# Mutating a minibinder against an RWD domain-containing protein

The target is an RWD domain-containing protein from the virilis group, possibly a single domain of it: MSECEEAERKDKLESVARFNKNLQSNEVLTLHYLGLPYMVLCRSPQLRLKVPLSTCNYLDGETEGIALQLIFTCPANYPLQLPIVEMVEKRNVNRELDKKLREEIAVALEQHLGLYMIVPVVTRVQMLLNNELRHH

The starting design is a 65-residue minibinder: NNMTLKELVKKYFDSKNKDDKGVKKFVEKGIEMGDIEEFLRLLQEYGAKDPEARRKVAKELIKQL

Structure prediction before any mutation:
């Protein structure tokens, strides 16, 4: 009896893990379909993605352009748990913008708990970078 | 009770009161009905429209699994 119940629980947990892994694979496909730039750093043991973001004047080569890379590290049960999101290779991201980005990333992640989070975070960060150009 | 998993999920997300006891009972019932993959799929579908409820369900689901 208890061994049968434990085997059923293990099967259920494996089904959940398989479901979440499929969601993670589908999210990468969504990035590809949407034409968003990304690089898969690792698929196992955890999905790791790098997503470059920049302002339009950065792409035009202007020295005041803003750029950064987001690295998402997705735990096995993502999206039921939040990914780790790191900002790296930052250009023209001052302390105040850095703080604002971290706060807004945290808000966007929490708002999307249980659903895909990468596109919403990327979109929110892109909007913040564009707004920063407009206001300073 | 002859309620389908879809009817259970739809009823929960349509309800106006989603307190902590309610979410715990909902998740317990959803897991108990035996088709966990369909339950997760329905949570994606119906939870998309209600971020606060979705967040609470996700947190409770992790606790019970």

One side of the target site is a helical stretch bearing Arg9, Lys12, Ser15, Val16, Arg18, Phe19 and Leu23. The other comprises loop residues Asn77 and Leu80 and the segment from Glu110 to Leu115. Binder helices 2 and 3 mainly face the first side, and helix 4 faces the second. All structures and effects come from evaluating predicted interfaces, not from measurement.

## The binder's C-terminal end and the patch around target Lys12

The first candidate carries I62M in helix 4, where Ile62 touches target Asn77, Leu80 and Gln81. Predicted affinity increases, making this the current lead. Met62 keeps Asn77 and Leu80 but loses Gln81, and binder Leu65 loses target Lys12. No added contact explains the gain, though flexible methionine may fit this loop more comfortably.

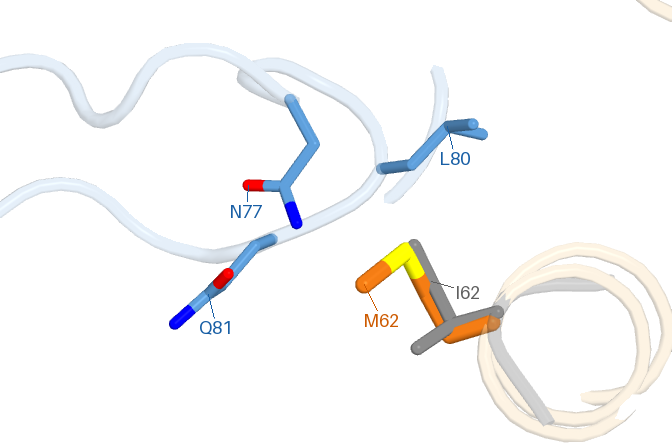
I62M beside target Asn77, Leu80 and Gln81, with the old side chain gray, the new one orange and target residues blue. Dashes in these pictures mark polar contacts in a single prediction; the discussion ignores those that don't recur across predictions.

I31D and E37N come together. Ile31 in helix 2 rests against target Lys12, while Glu37 in helix 3 touches target Ser15 and forms a salt bridge with Arg18. The pair ranks far lower, and the binder cannot be placed reliably. Lost nonpolar contact, lost charge pairing or both could be responsible.

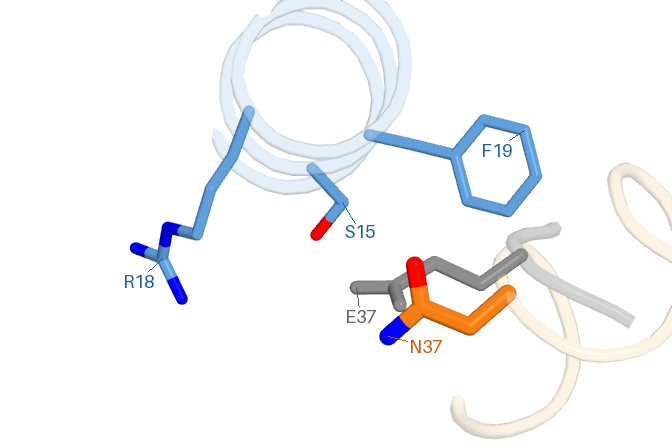
E37N with target Ser15, Arg18 and Phe19.

L65M changes the binder's terminal leucine, which touches target Val16 and hydrogen-bonds through its backbone to target Arg9. The calculation strongly disfavors it. Met65 keeps both interactions and also reaches target Leu13, so the contacts do not explain the drop.

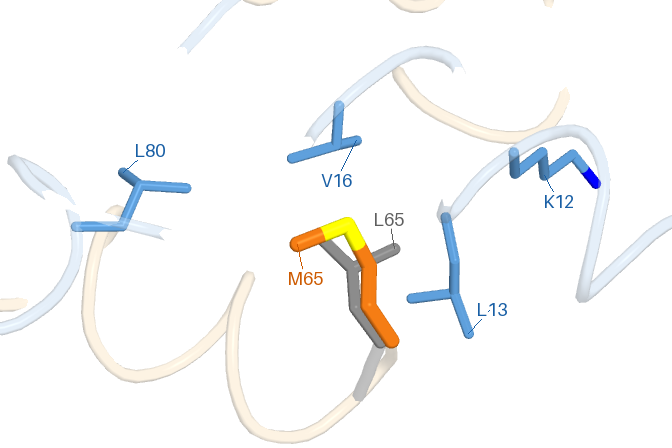
L65M among target Lys12, Leu13, Val16 and Leu80.

I36M replaces a helix 3 isoleucine that lies against target Lys12 and Val16 in the current lead. This candidate ranks higher, and Met36 is carried forward alongside Met62. It touches the same residues, while binder Ile31 gains a backbone hydrogen bond to target Lys12 and binder Glu37 loses target Ser15. An unbranched chain may let neighboring helix 2 settle more favorably.

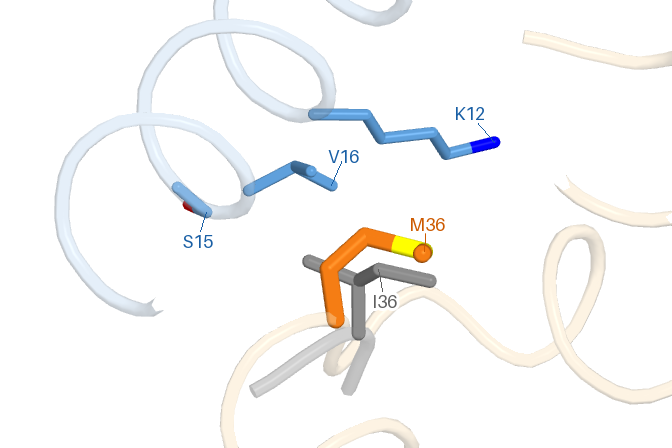
I36M with target Lys12, Ser15 and Val16.

## Helices 3 and 4 across the site

R54G removes a helix 4 side chain that hydrogen-bonds to the backbone of target Gln111 and Leu113 and lies along Gly114 and Leu115. Predicted affinity decreases. Gly54 only grazes Leu113. The lost interactions probably matter, and glycine may also loosen the helix.

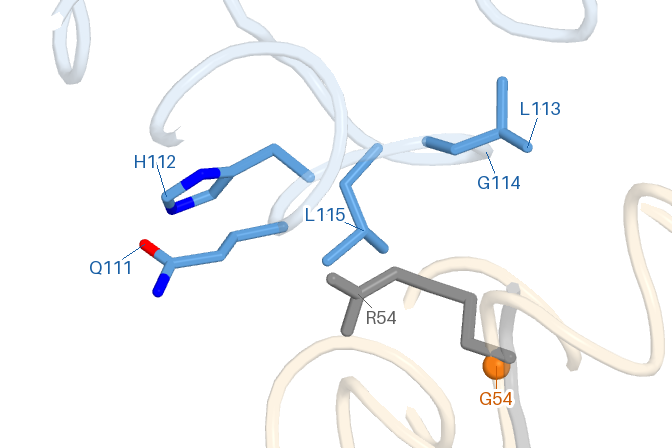
R54G beside the target segment from Gln111 to Leu115.

L40P falls within helix 3, where Leu40 sits against target Val16 and Phe19. The candidate underperforms severely in silico and yields no trustworthy model of the complex. Proline lacks the backbone NH that a helix needs, so distortion may compound the loss of leucine's hydrophobic contact.

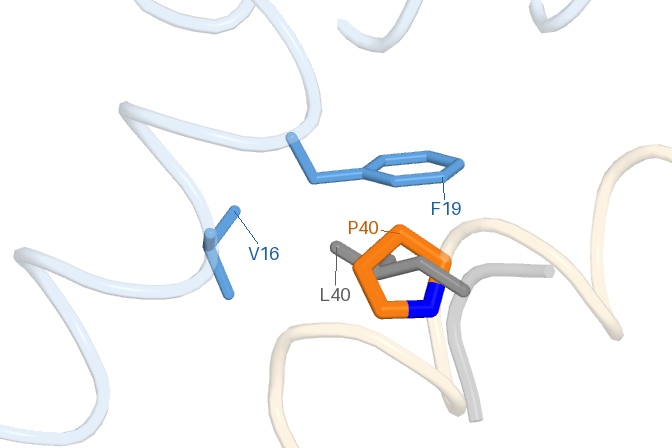
L40P opposite target Val16 and Phe19.

Further along helix 3, Q44L replaces a glutamine that touches target Phe19 and Leu23 and hydrogen-bonds to the backbone of Gly114. It ranks lower than the current lead. Leu44 retains both nonpolar contacts, and binder Glu37 now reaches Phe19, but leucine's side chain cannot make the hydrogen bond. That missing link is the likely cost.

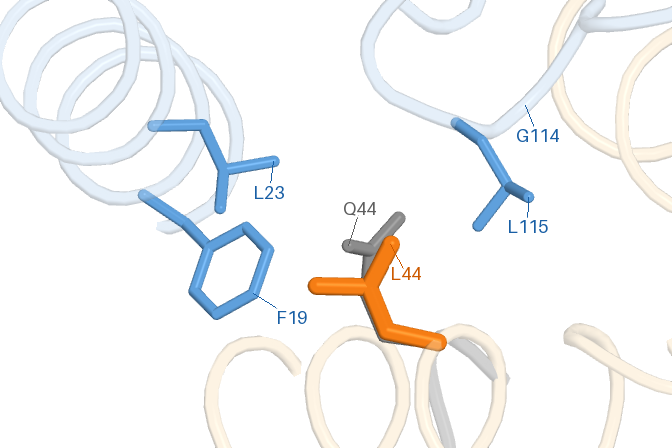
Q44L with target Phe19, Leu23, Gly114 and Leu115.

M36F puts an aromatic ring where binder Met36 meets target Lys12 and Val16. Predicted affinity decreases sharply, and the binding arrangement becomes uncertain. Since isoleucine and methionine are both accommodated, the ring is probably too broad or rigid for this spot.

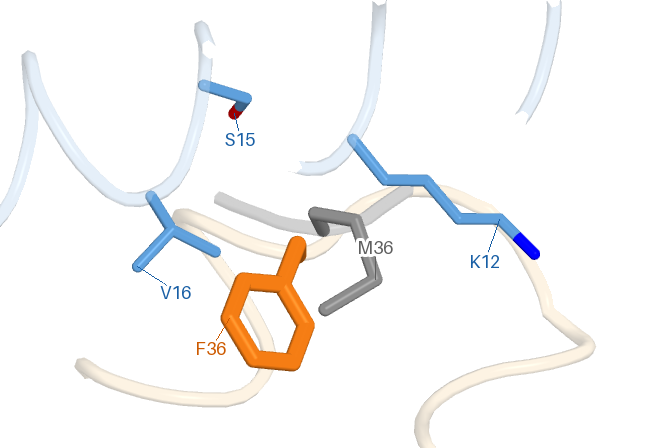
M36F near target Lys12, Ser15 and Val16.

L61M alters a helix 4 leucine in contact with target Leu80. It is disfavored by the calculation. Met61 makes no consistent target contact, although binder Met62 picks up target Gln81. Leucine's branched tip seems better at staying against Leu80.

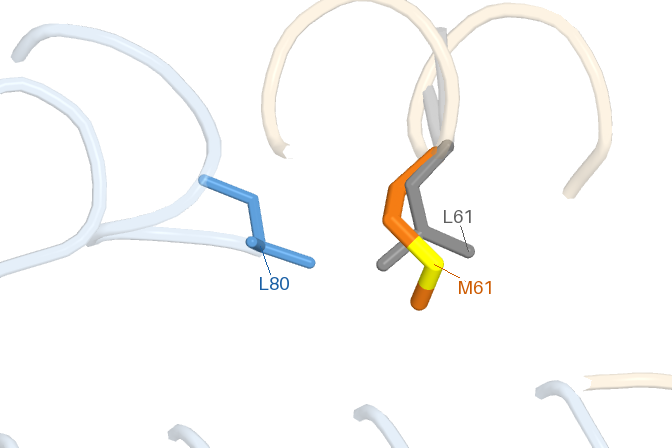
L61M next to target Leu80.

R55N, also in helix 4, replaces an arginine that leans on target Glu110 and forms a salt bridge with it. The candidate ranks far lower, with no dependable placement on the target. Asparagine is shorter and neutral, which suggests that charge and reach matter here.

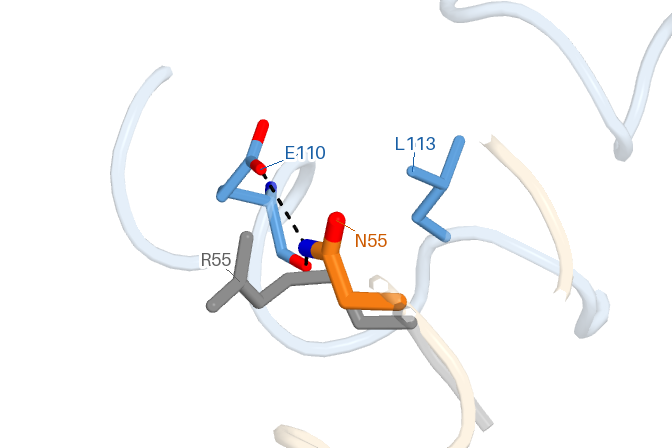
R55N with target Glu110 and Leu113.

L40M returns to the binder leucine facing target Val16 and Phe19. It underperforms the current lead in silico. Met40 keeps both and extends to target Leu80, but binder Arg41 loses target Phe19 and binder Gln44 loses target Leu23. The longer chain may nudge helix 3 out of position.

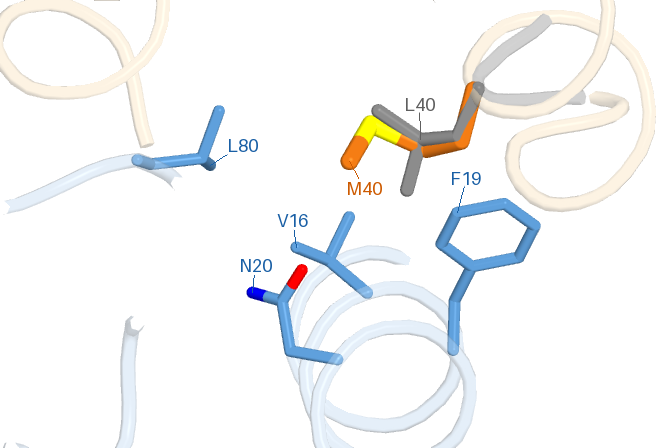
L40M among target Val16, Phe19, Asn20 and Leu80.

The next candidate combines Q44F with the reversion M62I. Binder Gln44 touches target Phe19 and Leu23 and bonds to the Gly114 backbone, while binder Met62 touches target Asn77 and Leu80. There is a large decrease in predicted affinity. Phe44 keeps Leu23 but trades Phe19 and the hydrogen bond for target Leu115 and Tyr116. Ile62 keeps methionine's partners, and binder Met36 loses target Val16. Both mutations may contribute, given the earlier results at these positions.

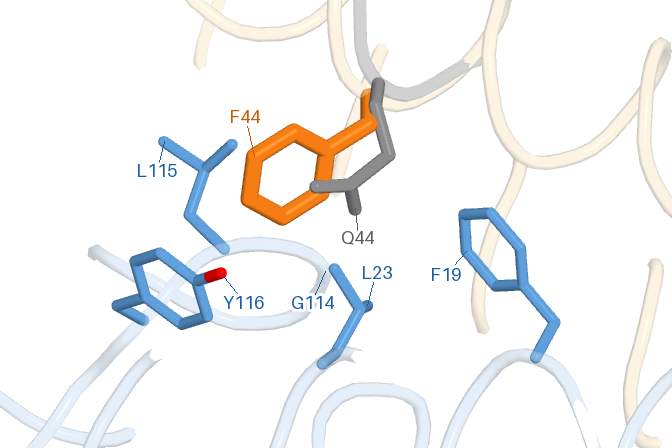
Q44F with target Phe19, Leu23, Gly114, Leu115 and Tyr116.

L40A trims the binder leucine on target Val16 and Phe19 to a methyl group. The calculation heavily disfavors it and cannot settle on a reliable complex. Alanine suits helices, so missing hydrophobic bulk is the likely cause. Together with the proline and methionine results, this suggests that leucine's size and shape both count.

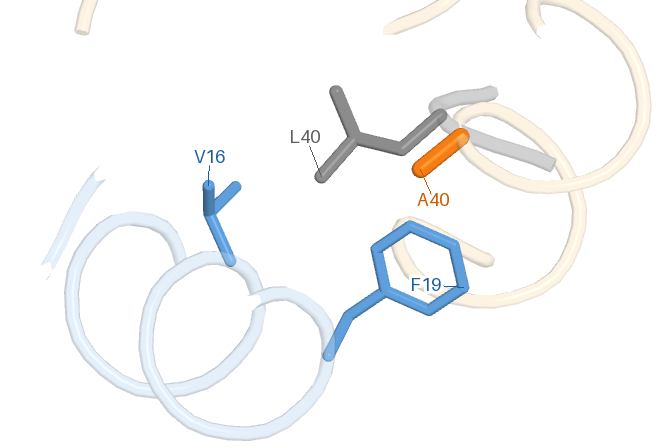
L40A facing target Val16 and Phe19.

E37D and L65M are tested as a pair. In the current lead, Glu37 forms a salt bridge with target Arg18, and Leu65 touches target Leu13 and Val16 while its backbone bonds to Arg9. The pair ranks much lower, and its contacts are too uncertain to read. Aspartate may be too short for Arg18, but L65M alone is already costly in an earlier lead, so the effect of E37D remains unknown.

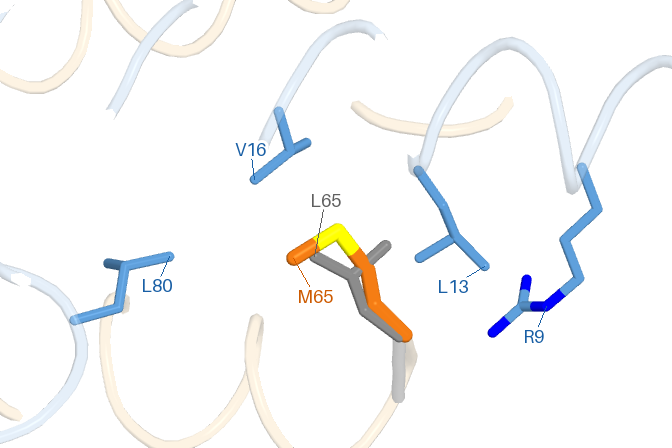
L65M with target Arg9, Leu13, Val16 and Leu80.

## Surfaces facing target Lys12, Leu113 and Phe19

E32K reverses the charge of a helix 2 residue that only brushes target Lys12. Predicted affinity is essentially unchanged, and the current lead keeps Glu32. Lys32 is just as marginal a contact, so this position is probably too peripheral for its charge to matter.

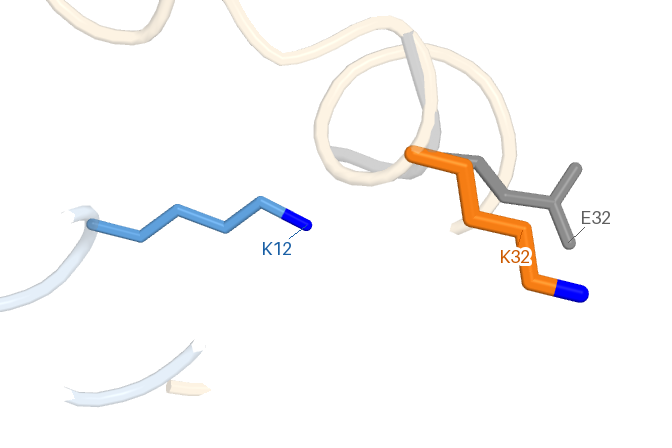
E32K near target Lys12.

A58V and K59R change adjacent helix 4 residues. Both Ala58 and Lys59 touch target Leu113, and Lys59 also forms a salt bridge with target Glu110. The candidate outperforms by a wide margin in silico and becomes the current lead. Val58 spans target Leu80 and Leu113, while Arg59 preserves lysine's interactions.

Elsewhere, binder Glu37 gains target Ser15 and Phe19, and binder Leu40 gains target Leu80. Binder Arg54, Arg55 and Leu61 lose close packing with target Gly114, Glu110 and Leu80, respectively, though the Arg55 salt bridge persists. Valine may fill a hydrophobic gap and arginine may improve the charge pairing, but neither is tested alone.

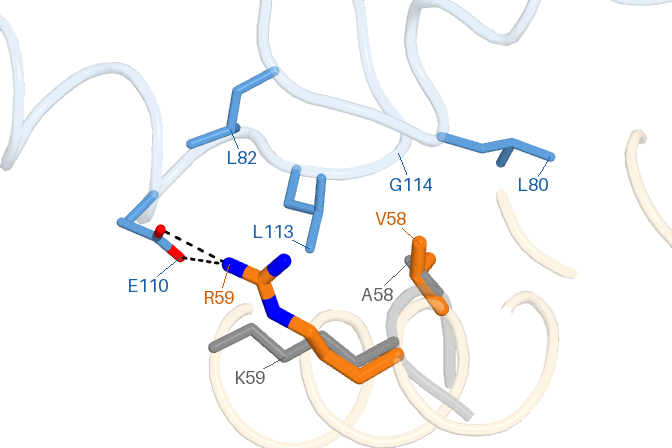
A58V and K59R with target Leu80, Leu82, Glu110, Leu113 and Gly114.

R41F replaces a helix 3 arginine lying against target Phe19. It ranks about level with the current lead, which retains Arg41. Phe41 touches the same ring, suggesting that either side chain offers adequate surface.

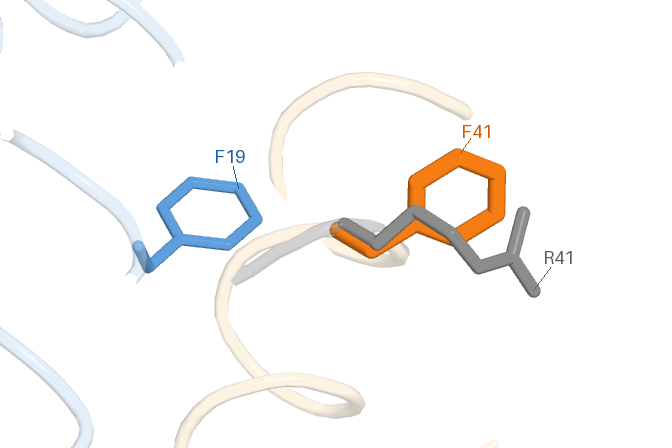
R41F beside target Phe19.

## The whole interface

The best design carries I36M, A58V, K59R and I62M, has a confidently predicted interface and ranks far higher than the start: NNMTLKELVKKYFDSKNKDDKGVKKFVEKGIEMGDMEEFLRLLQEYGAKDPEARRKVVRELMKQL

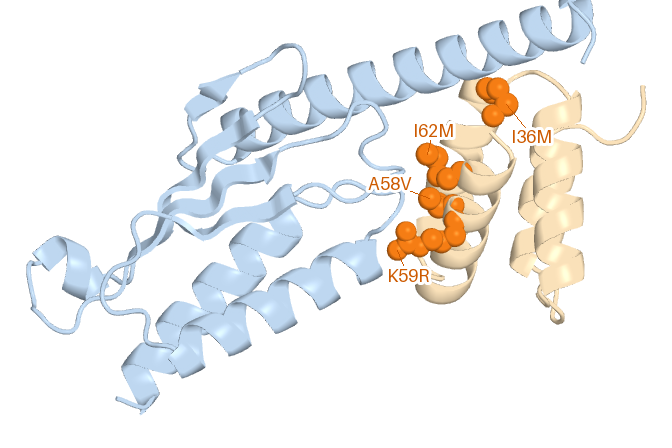
The final complex, with the target pale blue, the binder pale orange and side chains that differ from the start as orange spheres.

The predictions favor a closely fitted aliphatic center. Binder Leu40 covers target Val16, Phe19 and Leu80, with flexible methionines at binder position 36, against target Lys12 and Val16, and position 62, against target Asn77 and Leu80. Binder Val58 and Arg59 are favored as a pair over target Leu113. Leucine is preferred to methionine at binder positions 40, 61 and 65, so methionine offers no general advantage.

Around that center, the predictions favor long polar side chains: binder Gln44 and Arg54 for hydrogen bonds to the target backbone between Gln111 and Gly114, and binder Arg55 for charge pairing with target Glu110. Binder Glu37 maintains a salt bridge to target Arg18 and binder Ile31 stays against target Lys12, though neither contribution is isolated. Binder positions 32 and 41 each tolerate the one substitution tried.

The binder changes to avoid, by these calculations, are an aromatic ring at 36, proline or alanine at 40, a nonpolar residue at 44, and a short neutral residue at 54 or 55.